Changes to an antibody Fv against a bacterial histidine kinase

The target was a bacterial histidine kinase, possibly a single domain of it: MNILLVDDEKKFASMLAKRLKLRGIKVDYFFDANTAIQRVENCKNYDVAVLDVKMPGMGGIELRRKLSSIDPRMKFIFLTGHGSKNDYKTGISEASYYLPKPLKINDLIETLYVVAPQNEENKNNF

The starting Fv, its heavy (H:) and light (L:) chains each numbered sequentially, was: VH: EVQLLESGGGLVQPGGSLRLSCAASGFTISSFNMGWVRQAPGKGLEWVSSISFLLGRAYYADSVKGRFTISRDNSKNTLYLQMNSLRAEDTAVYYCAKYLTGYTPSNDEYWGQGTLVTVSS VL: DIQMTQSPSSLSASVGDRVTITCRASQYVYEDLNWYQQKPGKAPKLLIYSATSLQSGVPSRFSGSGSGTDFTLTISSLQPEDFATYYCQQDESPRSTFGQGTKVEIK

The two are predicted to dock like this:
Amino acid sequence: MNILLVDDEKKFASMLAKRLKLRGIKVDYFFDANTAIQRVENCKNYDVAVLDVKMPGMGGIELRRKLSSIDPRMKFIFLTGHGSKNDYKTGISEASYYLPKPLKINDLIETLYVVAPQNEENKNNF
Amino acid sequence: EVQLLESGGGLVQPGGSLRLSCAASGFTISSFNMGWVRQAPGKGLEWVSSISFLLGRAYYADSVKGRFTISRDNSKNTLYLQMNSLRAEDTAVYYCAKYLTGYTPSNDEYWGQGTLVTVSS
Amino acid sequence: DIQMTQSPSSLSASVGDRVTITCRASQYVYEDLNWYQQKPGKAPKLLIYSATSLQSGVPSRFSGSGSGTDFTLTISSLQPEDFATYYCQQDESPRSTFGQGTKVEIK
């Protein structure tokens, strides 16, 4: 599966991308919403976007709306600040999930395999 | 108020079986990583088993793999540890834990009081 | 499995002392390192998660530092209620192992 990661915390984003790559997950990462939009507009396909909710300029919720308008099949996972109850939204039917920071990578990986377009290979890569 | 209440401990002979229960209240167990940690008398903490929040995937310490089974019953909001082929080295206080990770932003970690398992002839 | 090694195994200190406990992982665990306090006859209590984050309700005299393989728990001014055994735990792996513990005794 191909992952788009957008988080303005550069060290966090690059480290998370490296950890996912070690697990055999293809990931491109960006530090702001506009560069991520440009990448998707240039026809790069992603199965799941992992978006930080709070970013300078365009936050993750608005970014999701723009990416969905370009590729309606893309699924989304949001990363939220610690202790924020108002940012949480659940529902598999919405194809969106929220995970708190500090992020546990195993929770993200399980969520990726639930959210991504399903095939038996994705489930077997656990 | 979050509570974890372990039960099912007791005295059992080597080779015997026991099922521990952990009744949870104040939260939904399927929304959190849950697990069992044990402590032998006078010893440190040993992770035993965990169950993942979303897929319910089970993980086991090598010392118990193949003998213990973690499970959950979401309708009863209860975590279980089925312990088979018990050995003297399994003698410990067994704690049930709700870990920080899961779906909720209010992500406090909680532990039960523990239940004693004694494996002795 | 990832082996966690704590140092020292025990220590004695006076009220008001700065206490430092170290934890070393046999493999790189990033920031996935937790610290627990356990008093005799009680369940463990989470103090620090993700190496540096203070759990809700834990006094600010407790702090965690480090990343990768070397981690430190610091008590800036030891109080009588801090008599306990302290454990580190990695959770980078689903097989989340504990250190052997450090017993802190008050002189």

Every structure here was predicted, and every verdict on binding was computed from those structures rather than measured.

Design 1. If I had to sum up the prediction for L:Asp32Tyr with L:Ser50Leu in a word, it'd be worse. In CDR-L1, L:Asp32 had formed salt bridges with the target's Arg19 and Lys104, while L:Ser50 in CDR-L2 had touched Pro102 and hydrogen-bonded to Lys104. No reliable pose emerged, but bulkier, greasier side chains plausibly suited this basic patch poorly.

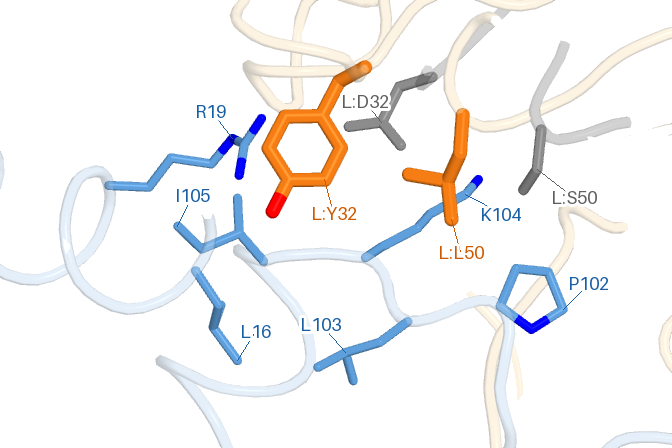
L:Asp32Tyr and L:Ser50Leu near target Arg19, Pro102 and Lys104, with old side chains gray, new ones orange and target residues blue. Only one of the repeated predictions is pictured each time, with dashes for its possible hydrogen bonds; the discussion ignores those that don't recur across predictions.

Design 2. Predicted binding strength for H:Phe53Met, in CDR-H2, seemed higher than for the running best, still the starting Fv. Methionine lay against Asp107 just as phenylalanine had, and H:Tyr103 gained a hydrogen bond to Thr111. Perhaps the flexible side chain let neighboring CDR-H3 settle. This became the running best.

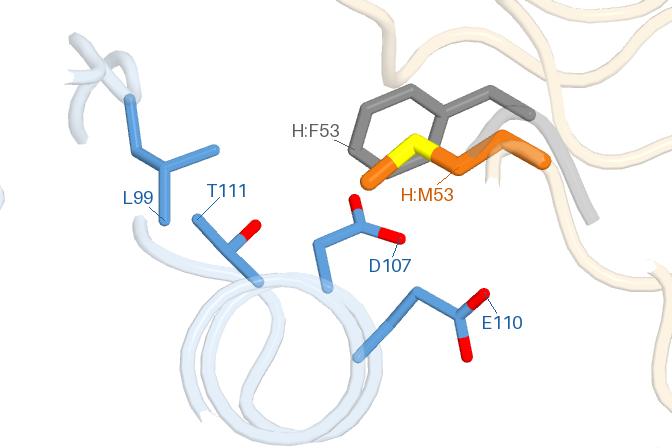
H:Phe53Met near target Asp107, Glu110 and Thr111.

Design 3. Together, H:Leu54His and L:Pro94Ser decreased the binder's predicted affinity. H:Leu54 had contacted Val114 and made a backbone hydrogen bond to Glu110, and L:Pro94 in CDR-L3 had rested on Asn106. Both replacements were more polar, but without a trustworthy pose I couldn't say which mattered.

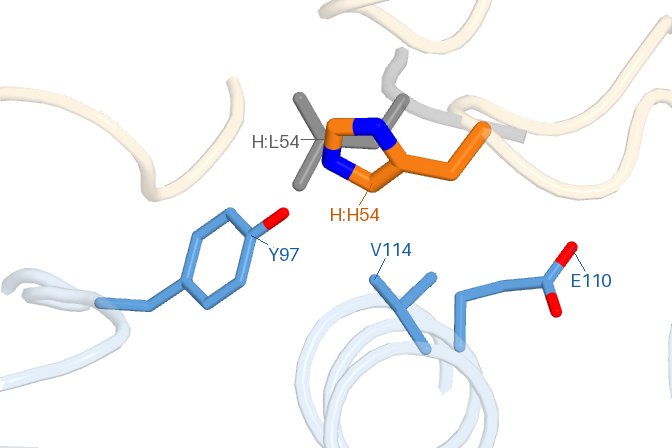
H:Leu54His near target Tyr97, Glu110 and Val114.

Design 4. With H:Arg57Glu, H:Tyr103Asn, H:Pro105Val and L:Asp91Leu, affinity was estimated to be far lower than that of the running best. H:Arg57 had only grazed Glu110, but H:Tyr103 had lain against Tyr97 and Leu99 and bonded to Thr111. H:Pro105 had contacted Lys85 and Tyr88, and L:Asp91 had paired with Lys104. The model found no convincing pose, and losing either the ring or that charge pair could have contributed.

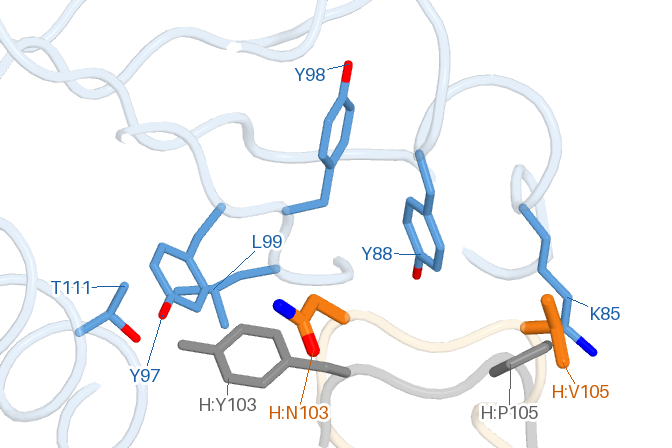
H:Tyr103Asn and H:Pro105Val near target Lys85, Tyr88, Tyr97, Leu99 and Thr111.

Design 5. My summary of the prediction for H:Thr101Ile with L:Tyr30Thr would be far worse. H:Thr101 in CDR-H3 had hydrogen-bonded to Asp107, which an isoleucine side chain cannot do. L:Tyr30 in CDR-L1 had leaned on Met15 and Arg19, probably beyond threonine's reach. The resulting pose was too uncertain to read.

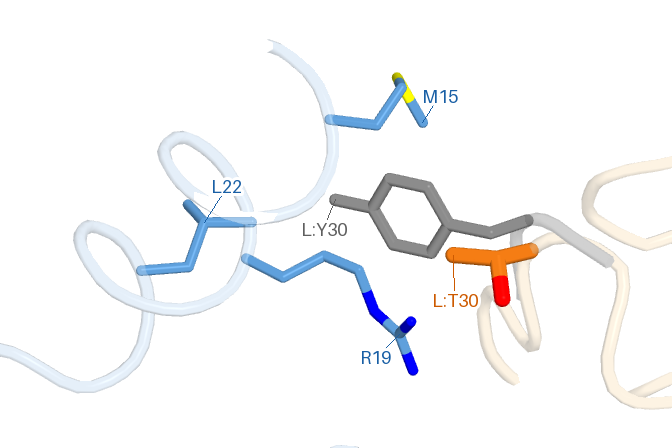
L:Tyr30Thr near target Met15, Arg19 and Leu22.

Design 6. Computed binding strength for L:Asp91Glu seemed level with the running best. The longer acid kept the salt bridge to Lys104 but packed less against it. Backbone hydrogen bonds appeared from L:Glu91 to Asn106 and from H:Leu100 to Lys104. Charge apparently mattered more than exact length, and the aspartate stayed.

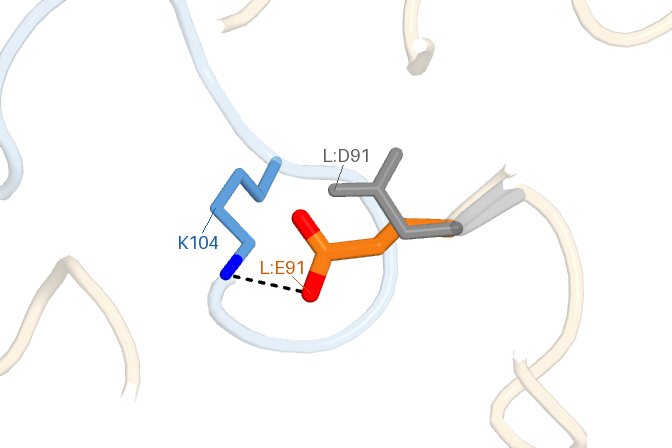
L:Asp91Glu beside target Lys104.

Design 7. Within the binder, L:Tyr28Asp with L:Ser53Tyr increased predicted affinity. Position L:28 had no lasting contact before or after. In CDR-L2, however, a serine that merely brushed Pro102 became a tyrosine resting on His82 and Pro102, and L:Asn34 gained a hydrogen bond to Lys104. The ring's added surface was the likelier explanation, though neither change was tested alone. Both were carried forward.

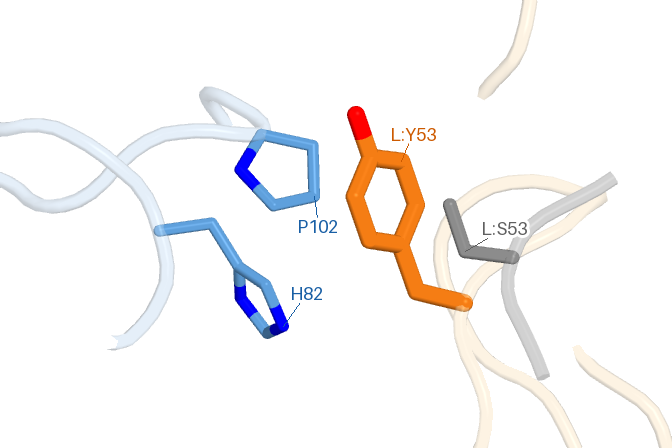
L:Ser53Tyr near target His82 and Pro102.

Design 8. The L:Asp91Trp variant's affinity was estimated to be far lower than that of the running best. The backbone bond to Asn106 survived, but the salt bridge and packing with Lys104 vanished, as did L:Asn34's bond to that lysine. Since glutamate had been tolerated, I inferred that this site preferred an acid to a bulky neutral ring.

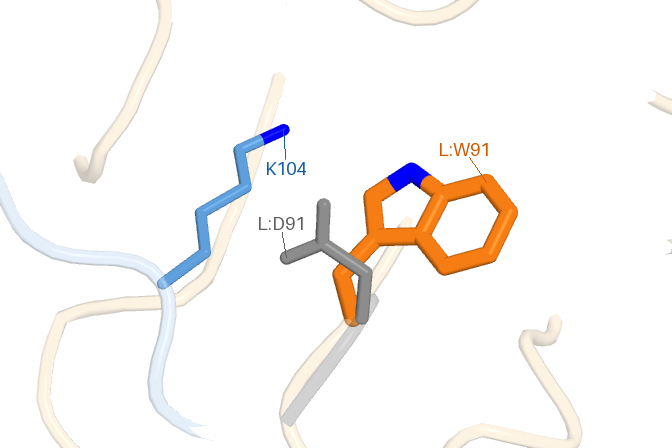
L:Asp91Trp beside target Lys104.

Design 9. Summing up H:Leu55Ile with L:Tyr30Asn, I'd call the prediction far worse. H:Leu55 in CDR-H2 had nestled against Glu110 and Val114, its backbone bonded to Glu110, and L:Tyr30 had covered Met15 and Arg19. No dependable pose remained. Isoleucine's branching near the backbone might have strained the loop, or the missing ring might have been enough.

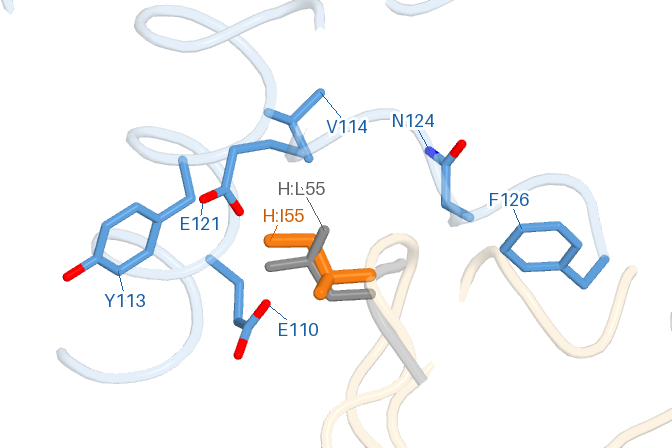
H:Leu55Ile near target Glu110, Tyr113, Val114 and Phe126.

Design 10. Predicted binding strength for H:Leu55His with L:Pro94Asn seemed far lower than for the running best. Polar side chains replaced the leucine against Glu110 and Val114 and the proline against Asn106. The model could not place the binder with confidence, so lost nonpolar contact and a loosened CDR-L3 both remained possible causes.

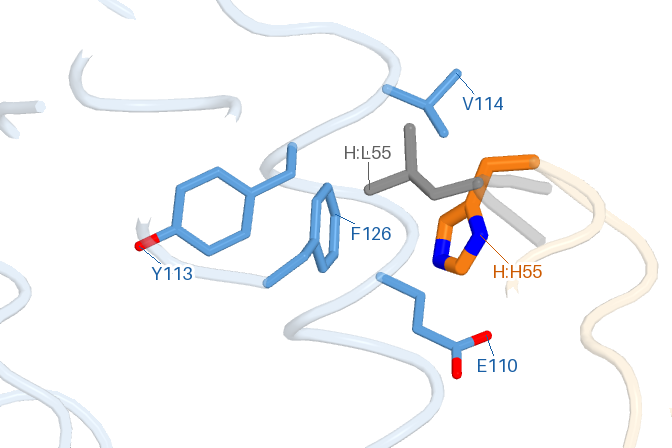
H:Leu55His near target Glu110, Tyr113, Val114 and Phe126.

Design 11. On its own, L:Tyr30Leu greatly decreased predicted affinity and left no credible pose. Hydrophobicity alone apparently could not replace tyrosine, whose broad face may have suited Met15 and the long side chain of Arg19. Losing that ring could therefore also have accounted for designs 5 and 9.

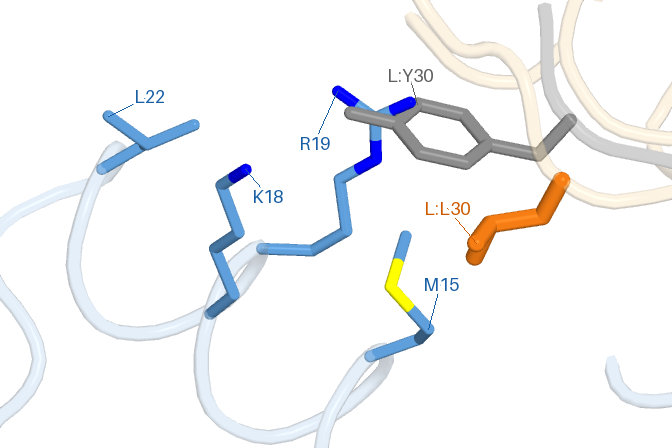
L:Tyr30Leu near target Met15, Lys18, Arg19 and Leu22.

Design 12. With H:Leu54Ala and L:Glu92Leu, affinity was estimated to be lower than that of the running best. Alanine still touched Glu110 but lost the backbone bond to it and the contact with Val114. L:Glu92 had formed salt bridges with Arg19 and Arg23 and backbone bonds to Arg23 and Asn106, whereas leucine only skimmed Arg19 and Ile105. The binder shifted, and new contacts, including H:Tyr59 with Glu110 and L:Asp32 with Lys104, apparently did not compensate.

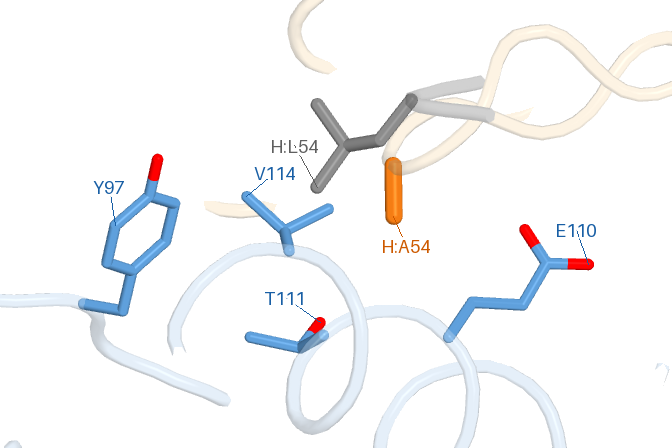
H:Leu54Ala near target Tyr97, Glu110, Thr111 and Val114.

Design 13. If I had to sum up the prediction for H:Met53Val, H:Gly102Ser, H:Ser106Asp and L:Asp32Ser in a word, it'd be better. Where glycine had made no stable contact, H:Ser102 formed backbone bonds with Tyr88 and Asp107 and offered its hydroxyl to Asp107, which H:Tyr103 now also touched. L:Ser32 traded the salt bridge with Arg19 for a hydrogen bond, and some contacts with Lys104 were lost. H:53 still only grazed Glu110, and H:106 remained without a steady partner. The CDR-H3 serine was my best guess at the cause, though it was never isolated. All four changes were kept.

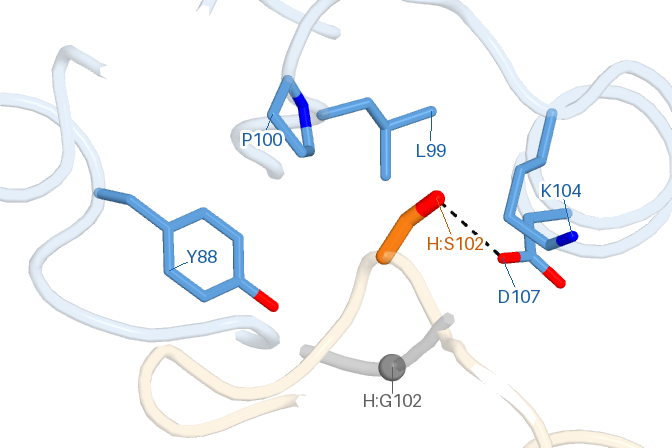
H:Gly102Ser near target Tyr88, Leu99 and Asp107.

Design 14. Computed binding strength for H:Leu54Met, H:Leu55Val, H:Thr101Val and L:Glu92Asp seemed far lower than for the running best. Between them, the leucines had covered Glu110, Thr111, Val114 and Phe126. H:Thr101 had only lightly touched Lys104 and Asp107, while L:Glu92 had bridged Arg19 and Arg23. These were conservative swaps, so shape and reach may have mattered, but no reliable pose showed how.

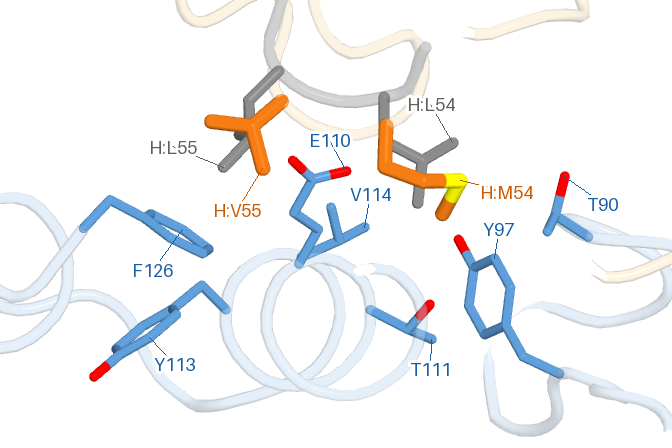
H:Leu54Met and H:Leu55Val near target Glu110, Thr111, Val114 and Phe126.

The best overall was design 13, with a confidently modelled interface and predicted binding far better than at the start: VH: EVQLLESGGGLVQPGGSLRLSCAASGFTISSFNMGWVRQAPGKGLEWVSSISVLLGRAYYADSVKGRFTISRDNSKNTLYLQMNSLRAEDTAVYYCAKYLTSYTPDNDEYWGQGTLVTVSS VL: DIQMTQSPSSLSASVGDRVTITCRASQDVYESLNWYQQKPGKAPKLLIYSATYLQSGVPSRFSGSGSGTDFTLTISSLQPEDFATYYCQQDESPRSTFGQGTKVEIK

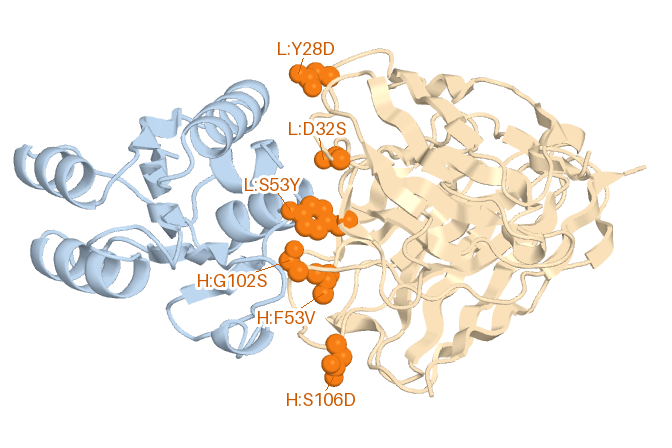
The whole final complex, with the target pale blue, the binder pale orange and side chains that differ from the start as orange spheres.

So what did this target want? At its basic patch, the predictions favored an acid at L:91 for Lys104, glutamate at L:92 for Arg19 and Arg23, and tyrosine at L:30 against Met15 and Arg19. L:32 accommodated a small polar residue. Around Asp107 and Glu110, they favored hydrogen-bonding groups at H:Asn33, H:Ser52 and H:Ser102, with H:Tyr103 reaching Leu99 and Thr111. Leucines at H:54 and H:55 covered the surface around Val114, tyrosine at L:53 covered His82 and Pro102, and L:Pro94 rested on Asn106.

The clearest things to avoid, by these predictions, were giving up the L:30 ring and putting a bulky neutral residue at L:91. Replacing the CDR-H2 leucines, L:Glu92 or L:Pro94 was also disfavored, though only ever alongside other changes.